The target, an anti-sigma factor antagonist from Variovorax: MEISSQTEGTHVLVINLREDNLDASNVAEFKETVLALIQPYAHVVLDLTGVKFIDSSGLGAMILCLRQLNARQGDIRLCNLSVTVLALFELMRMNRVFNIHSSREAAVASFG

The starting binder, a nanobody of 122 residues: QVQLAESGGGLVQAGGSLRLSCAASGRIGPNFAMGWFRQAPGKERDFVAGILWSDGSTYYADSVKGRFTITRDNYKNTLYLQMDSLKPEDTAVYYCKGVDVNSYSLEISEVWGQGTLVTVSS

Co-folded model of the target and the binder:
Amino acid sequence: MEISSQTEGTHVLVINLREDNLDASNVAEFKETVLALIQPYAHVVLDLTGVKFIDSSGLGAMILCLRQLNARQGDIRLCNLSVTVLALFELMRMNRVFNIHSSREAAVASFG
Amino acid sequence: QVQLAESGGGLVQAGGSLRLSCAASGRIGPNFAMGWFRQAPGKERDFVAGILWSDGSTYYADSVKGRFTITRDNYKNTLYLQMDSLKPEDTAVYYCKGVDVNSYSLEISEVWGQGTLVTVSS
Repeated sequence: MEISSQTEGTHVLVINLREDNLDASNVAEFKETVLALIQPYAHVVLDLTGVKFIDSSGLGAMILCLRQLNARQGDIRLCNLSVTVLALFELMRMNRVFNIHSSREAAVASFG
Repeated sequence: QVQLAESGGGLVQAGGSLRLSCAASGRIGPNFAMGWFRQAPGKERDFVAGILWSDGSTYYADSVKGRFTITRDNYKNTLYLQMDSLKPEDTAVYYCKGVDVNSYSLEISEVWGQGTLVTVSS
């Protein structure tokens, strides 16, 4: 599983998931890596460019990240969702759970 | 524009089964997703189950896993919810929801059906 990250400015961590999917086949590795990466941060952007499919395991892992960040007054915000993932998120009202943006720049800017 | 019509609600005893249908009419695109929500008295609409039209992937709320099965019929453009082992807490108005995402603009449109009442008596 390929995950890259970089800090934008001094306080926003941007994570790029370089996989076609987030599902039961890779969700354990995603959780282990991402939960470690976000520990020193309150403000995280997850860039989903290239991700075509997310199953219920993947959604659960993203919600876990959100809950951990919310517990310390932080947030994880999403960008660059594919049309398939957008349809899934709108269907399940995940747009009420996550802050979703059309671009990385918009997601980073949303933190101020 | 897509329109949705639910049917199949009714009164059933606990432990019983019902099958809900949601007929979709109008233009359905390849990025269409459909699902079921339910609203118990005094509560918000909660997600029950959903299916992606592109690959048939299914999603369930934890409270219904193993008891409810969502399926589709592409020829009839109809969504089904098979509800088995029904409990009184499943009593609600069940709503069908459809979502379309334009591949070009990424504009999202959603549509709801009128709802169908399911009552599960103890």

The site centres on the target's helical stretch from Val83 to Met92, which is largely hydrophobic apart from Glu90. The nanobody covers it with all three CDRs, while its framework meets target Met92 and Arg93, and CDR2 also reaches the target loop from Phe53 to Asp55. Numbering is sequential along each chain and follows no antibody scheme.

All structures and outcomes here come from computation, and no affinity has been measured. Each variant is compared with the reference, the best design up to that point.

Ala33Lys replaces a CDR1 alanine that rests against target Ala87 and Leu91. The variant scores far below the starting design, which remains the reference. No reliable binding pose emerges, probably because a long, charged side chain cannot fit where a methyl group meets a nonpolar helix face.

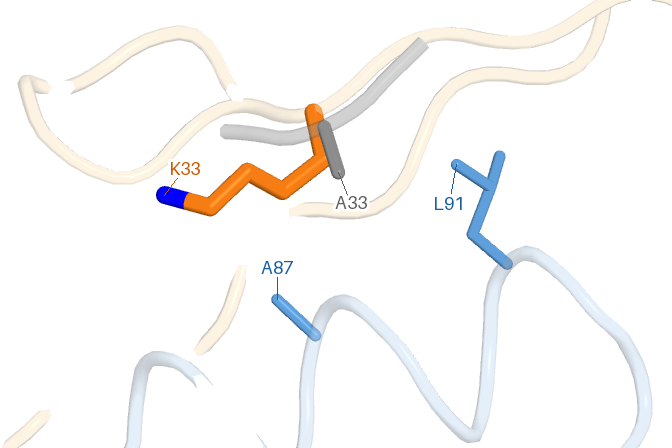
Ala33Lys laid onto the earlier design's pose, with the old side chain in gray, the new one in orange, and target Ala87 and Leu91 in blue. These views use one predicted model apiece and draw its polar contacts as dashes; a bond that most other predictions lack is treated as absent in the text.

In CDR3, Ile108Thr changes a residue that lies against target Glu90. This replacement is expected to enhance affinity and enters the reference. Threonine keeps the Glu90 contact, although binder Phe37 loses target Leu91 and binder Arg45 loses its backbone hydrogen bond to target Arg93. A smaller, polar neighbour may suit the carboxylate better, but the contacts alone do not explain the gain.

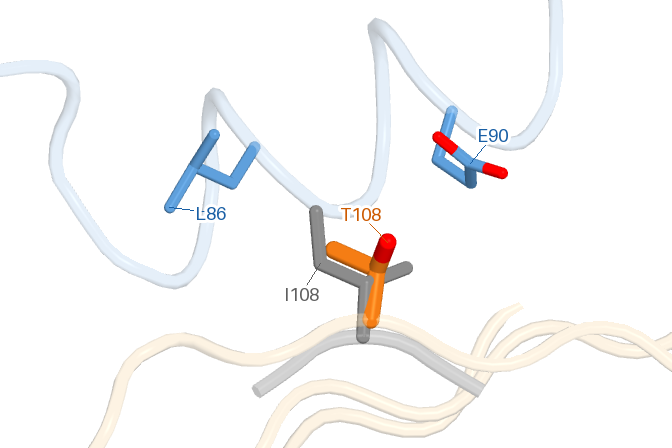
Ile108Thr with target Leu86 and Glu90.

Gly50Pro alters a CDR2 glycine that only grazes target Leu91. It scores below the reference and is set aside. Proline reaches target Leu88 and Met92, but other binder residues switch target partners: Ala33 from Leu91 to Ala87, Phe37 from Arg93 to Leu91, and Leu52 from Leu88 to Phe53. The rigid ring may disturb the surrounding fit more than its own contacts repay.

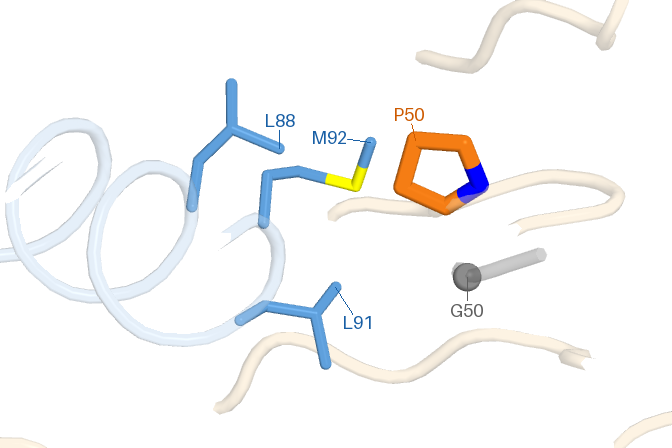
Gly50Pro with target Leu88, Leu91 and Met92.

Val101Leu lengthens a CDR3 side chain that sits among target Val83, Leu86 and Ala87. A large reduction in affinity is expected, so valine stays. The complex cannot be modelled with confidence, which suggests that this patch needs valine's compact shape as well as its hydrophobicity.

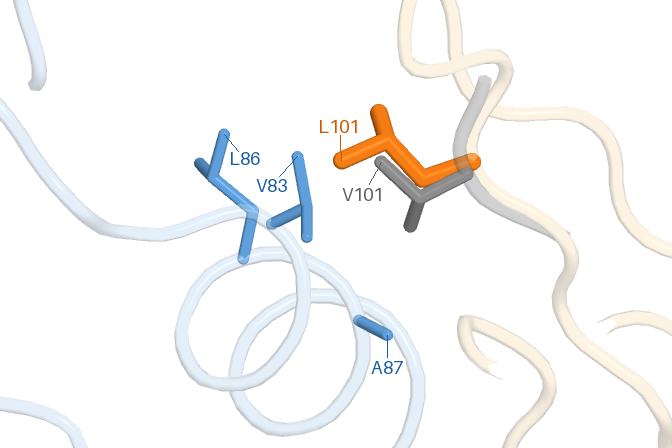
Val101Leu with target Val83, Leu86 and Ala87.

Val101Phe brings an aromatic ring to the same valine position and its three target neighbours. It scores far below the reference and is dropped. Again there is no dependable pose, and crowding is a plausible cause for both larger residues.

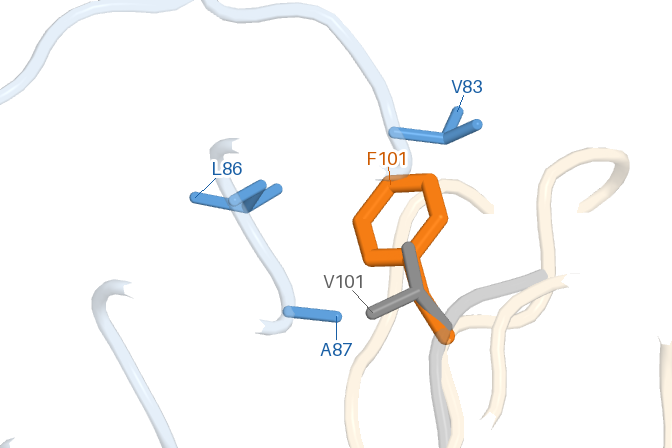
Val101Phe with target Val83, Leu86 and Ala87.

At the end of CDR1, Gly35Arg replaces a glycine in marginal contact with target Leu91. It is expected to reduce affinity sharply, and glycine is retained. The binder has no convincing placement, likely because arginine puts bulk and charge opposite the hydrophobic middle of the site.

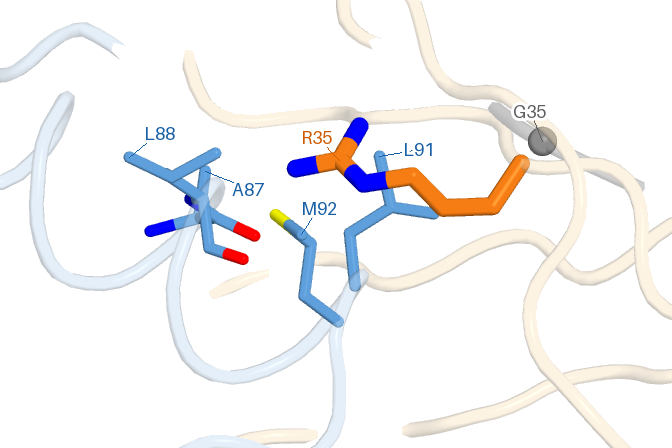
Gly35Arg laid onto the earlier design's pose, with target Ala87, Leu88, Leu91 and Met92.

Met34Trp changes the adjacent CDR1 residue, which also just brushes target Leu91. The variant scores far below the reference and is discarded. Tryptophan makes equally little contact, and binder Ala33 gains target Ala87, so the interface offers no clear explanation. This position usually faces the nanobody core, where a bulky ring could distort the support for CDR1.

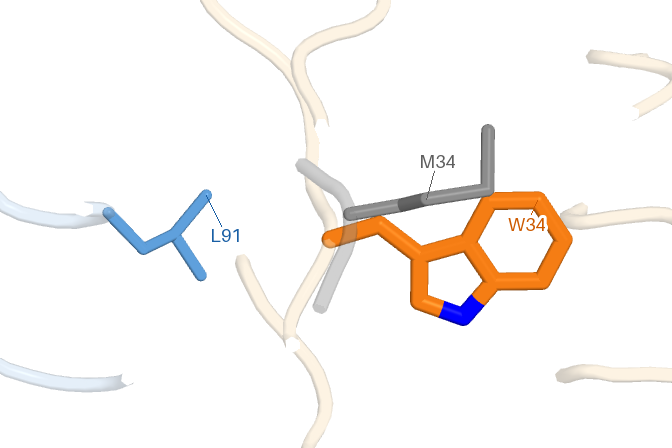
Met34Trp with target Leu91.

Leu106Lys exchanges a CDR3 leucine that skims target Leu81, Val83 and Leu86. It scores above the reference and is carried forward alongside Ile108Thr. Lysine hydrogen-bonds to the Leu81 backbone and lies along Val83 and Leu86. Both parts of the side chain probably help, with the methylenes covering nonpolar surface and the amine finding a carbonyl.

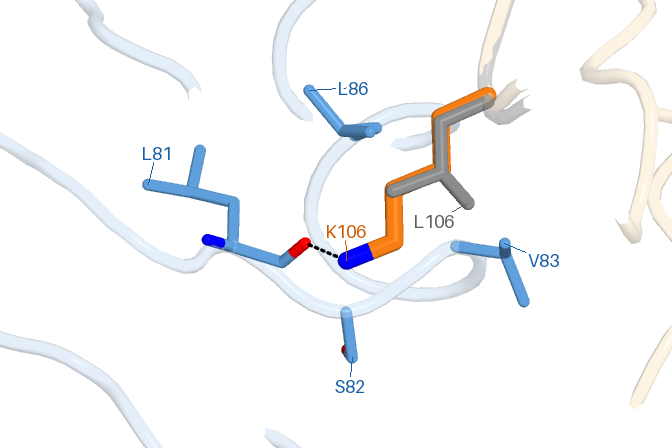
Leu106Lys with target Leu81, Ser82, Val83 and Leu86.

Leu52Gly removes a CDR2 side chain that contacts target Leu88. Affinity is expected to be greatly reduced, so leucine is kept. Glycine has no lasting target contact, and CDR3 contacts also shift, with binder Thr108 taking over target Leu86 from Lys106. Lost hydrophobic cover and a looser CDR2 are plausible causes.

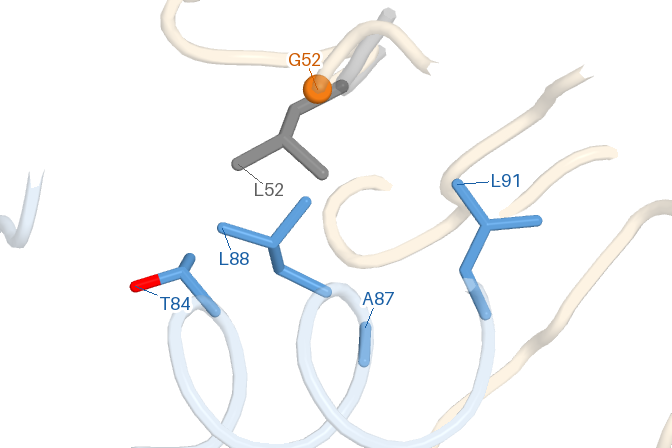
Leu52Gly with target Thr84, Ala87, Leu88 and Leu91.

Also in the binder's CDR2, Asp55Trp replaces an aspartate that scarcely reaches target Phe53. The replacement is expected to enhance affinity, and this variant becomes the reference. Tryptophan settles against target Phe53 and Thr84, while binder Ala33, Leu52 and Tyr59 gain target Ala87, Phe53 and Ser56, respectively. An indole likely makes a better partner than a carboxylate for the target's phenyl ring.

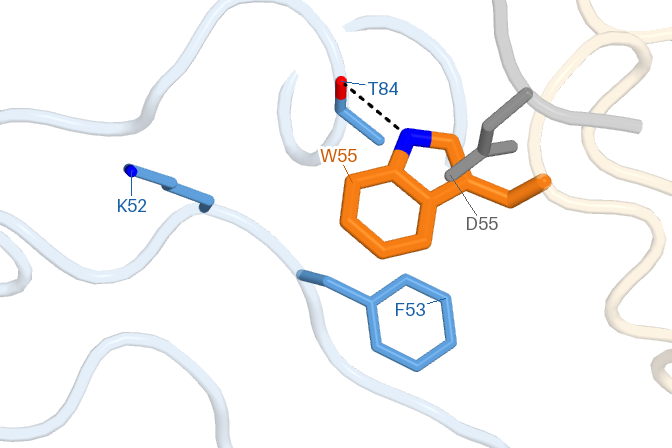
Binder Asp55Trp with target Lys52, Phe53 and Thr84.

Glu110Leu alters a CDR3 glutamate that has no consistent target contact in the reference. The two designs score about level, and the reference stands. Leucine does touch target Glu90, but a nonpolar contact with a charged residue may be worth little, and removing the nearby negative charge brings no evident benefit.

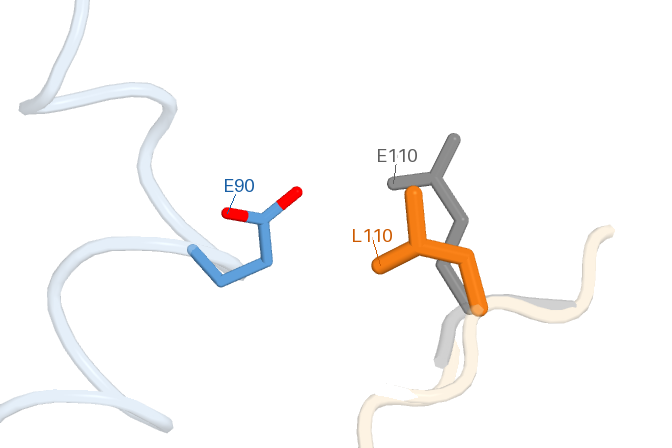
Glu110Leu with target Glu90.

Val99Leu extends a CDR3 residue seated against target Glu90 and Leu91. This variant scores below the reference and is not adopted. Leucine keeps Glu90 but trades Leu91 for Ala87, and binder Val101 loses target Leu86. The longer side chain seems to unsettle the fit of CDR3 along the helix.

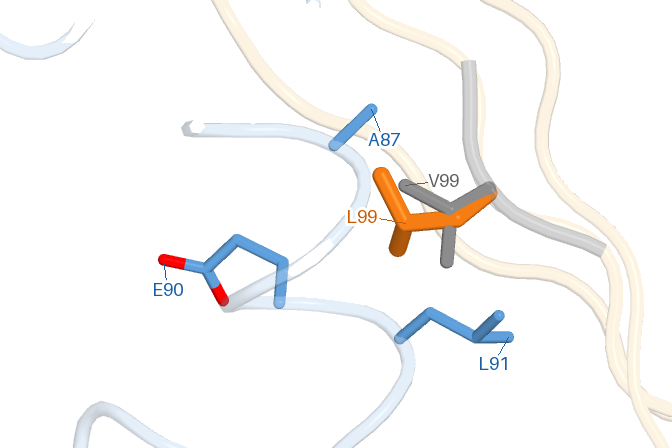
Val99Leu with target Ala87, Glu90 and Leu91.

Trp55Gly takes away the CDR2 indole that touches target Phe53 and Thr84. It is expected to reduce affinity, and tryptophan remains. Glycine holds neither contact, and binder Leu52 also loses Phe53. This supports the inference that the ring itself contributes, beyond any benefit from removing the original aspartate.

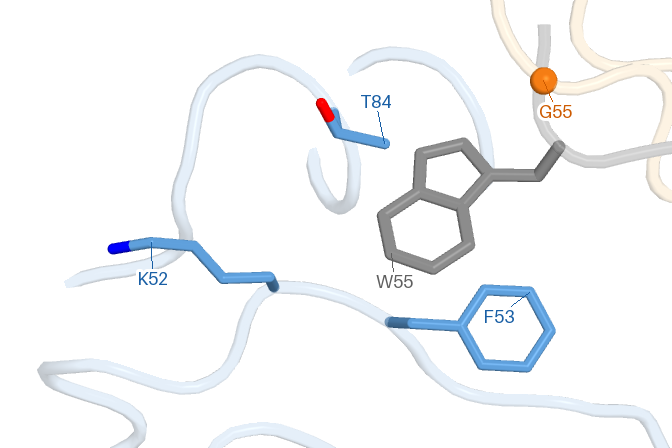
Trp55Gly with target Lys52, Phe53 and Thr84.

Val99Arg puts a positive charge where the binder's valine meets target Glu90 and Leu91. The variant scores far below the reference and is left behind. Arginine keeps both contacts, adds target Ala87 and forms a salt bridge with Glu90, while binder Leu52 gains target Thr84. These gains do not account for the outcome, but the cost of accommodating a large, partly buried charge may outweigh them.

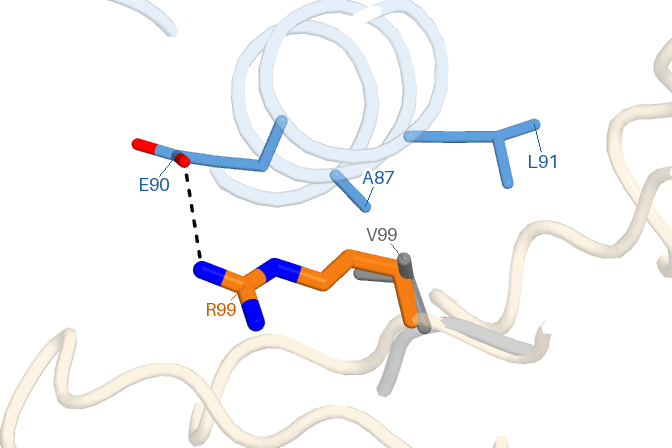
Val99Arg with target Ala87, Glu90 and Leu91.

Tyr59Gln replaces a CDR2 tyrosine that hydrogen-bonds to the backbone of target Ile54 and touches target Asp55, Ser56, Leu88 and Met92. It is expected to reduce affinity substantially, so tyrosine stays. Glutamine reaches the same residues and adds a hydrogen bond to the Ser56 backbone. Binder Lys65 also bonds to target Ser56, and binder Trp55 reaches target Lys52. However, binder Glu44 loses its salt bridge to target Arg96, and binder Leu52 leaves target Phe53. Extra polar contacts apparently cannot stand in for an aromatic ring spanning loop and helix.

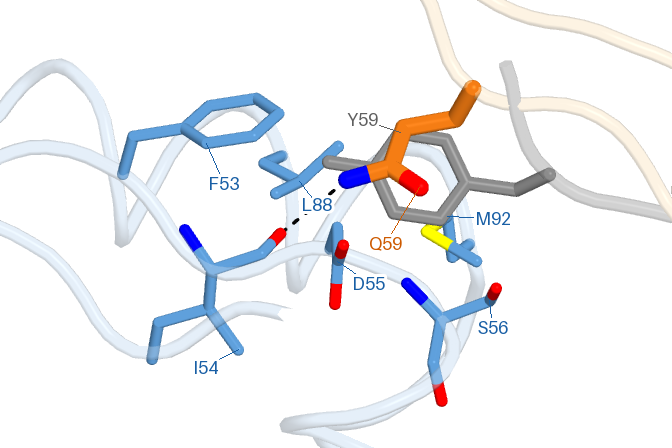
Tyr59Gln with target Phe53, Ile54, Asp55, Ser56, Leu88 and Met92.

Val99His swaps the CDR3 valine beside target Glu90 and Leu91 for a polar ring. It scores far below the reference, which is unchanged. Histidine keeps both partners and binder Leu52 gains target Thr84, so lost contacts are not the explanation. Taken with leucine and arginine, it suggests that extra size is costly here, and more so when the side chain is polar.

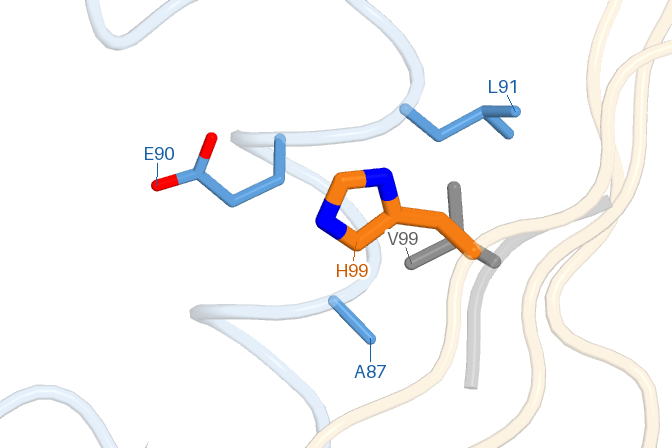
Val99His with target Ala87, Glu90 and Leu91.

The best design overall is Asp55Trp/Leu106Lys/Ile108Thr. It scores far above the starting nanobody, and its interface is predicted with confidence.

Its sequence: QVQLAESGGGLVQAGGSLRLSCAASGRIGPNFAMGWFRQAPGKERDFVAGILWSWGSTYYADSVKGRFTITRDNYKNTLYLQMDSLKPEDTAVYYCKGVDVNSYSKETSEVWGQGTLVTVSS

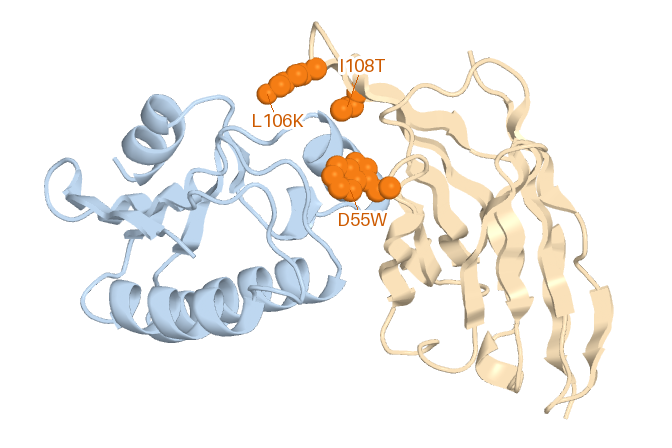
The whole final complex, with the target in pale blue, the binder in pale orange, and the Asp55Trp/Leu106Lys/Ile108Thr side chains as orange spheres.

The predictions favor a binder that meets the target helix with small or compact residues: Ala33, Gly35, Gly50, Val99 and Val101. In CDR2 they favor larger hydrophobic and aromatic side chains, with Leu52 over target Leu88, Trp55 against target Phe53 and Thr84, and Tyr59 linking the target's loop and helix. Toward the edge they prefer side chains with both polar and nonpolar parts, namely Lys106 at the backbone of target Leu81 and Thr108 beside target Glu90.

The modelled interface also includes positions that no variant tests. Binder Lys97 hydrogen-bonds to the backbone of target Glu90 and Leu91. In the framework, Phe47 covers target Met92, Glu44 pairs with target Arg96, and Phe37, Arg45 and Trp112 engage target Arg93.

The predictions argue against added bulk or charge at binder positions 33, 35, 99 and 101, tryptophan at 34, proline at 50, and stripping hydrophobic surface from 52, 55 or 59. A new salt bridge or hydrogen bond is not enough to justify a replacement unless the side chain also suits the size and polarity of its surroundings.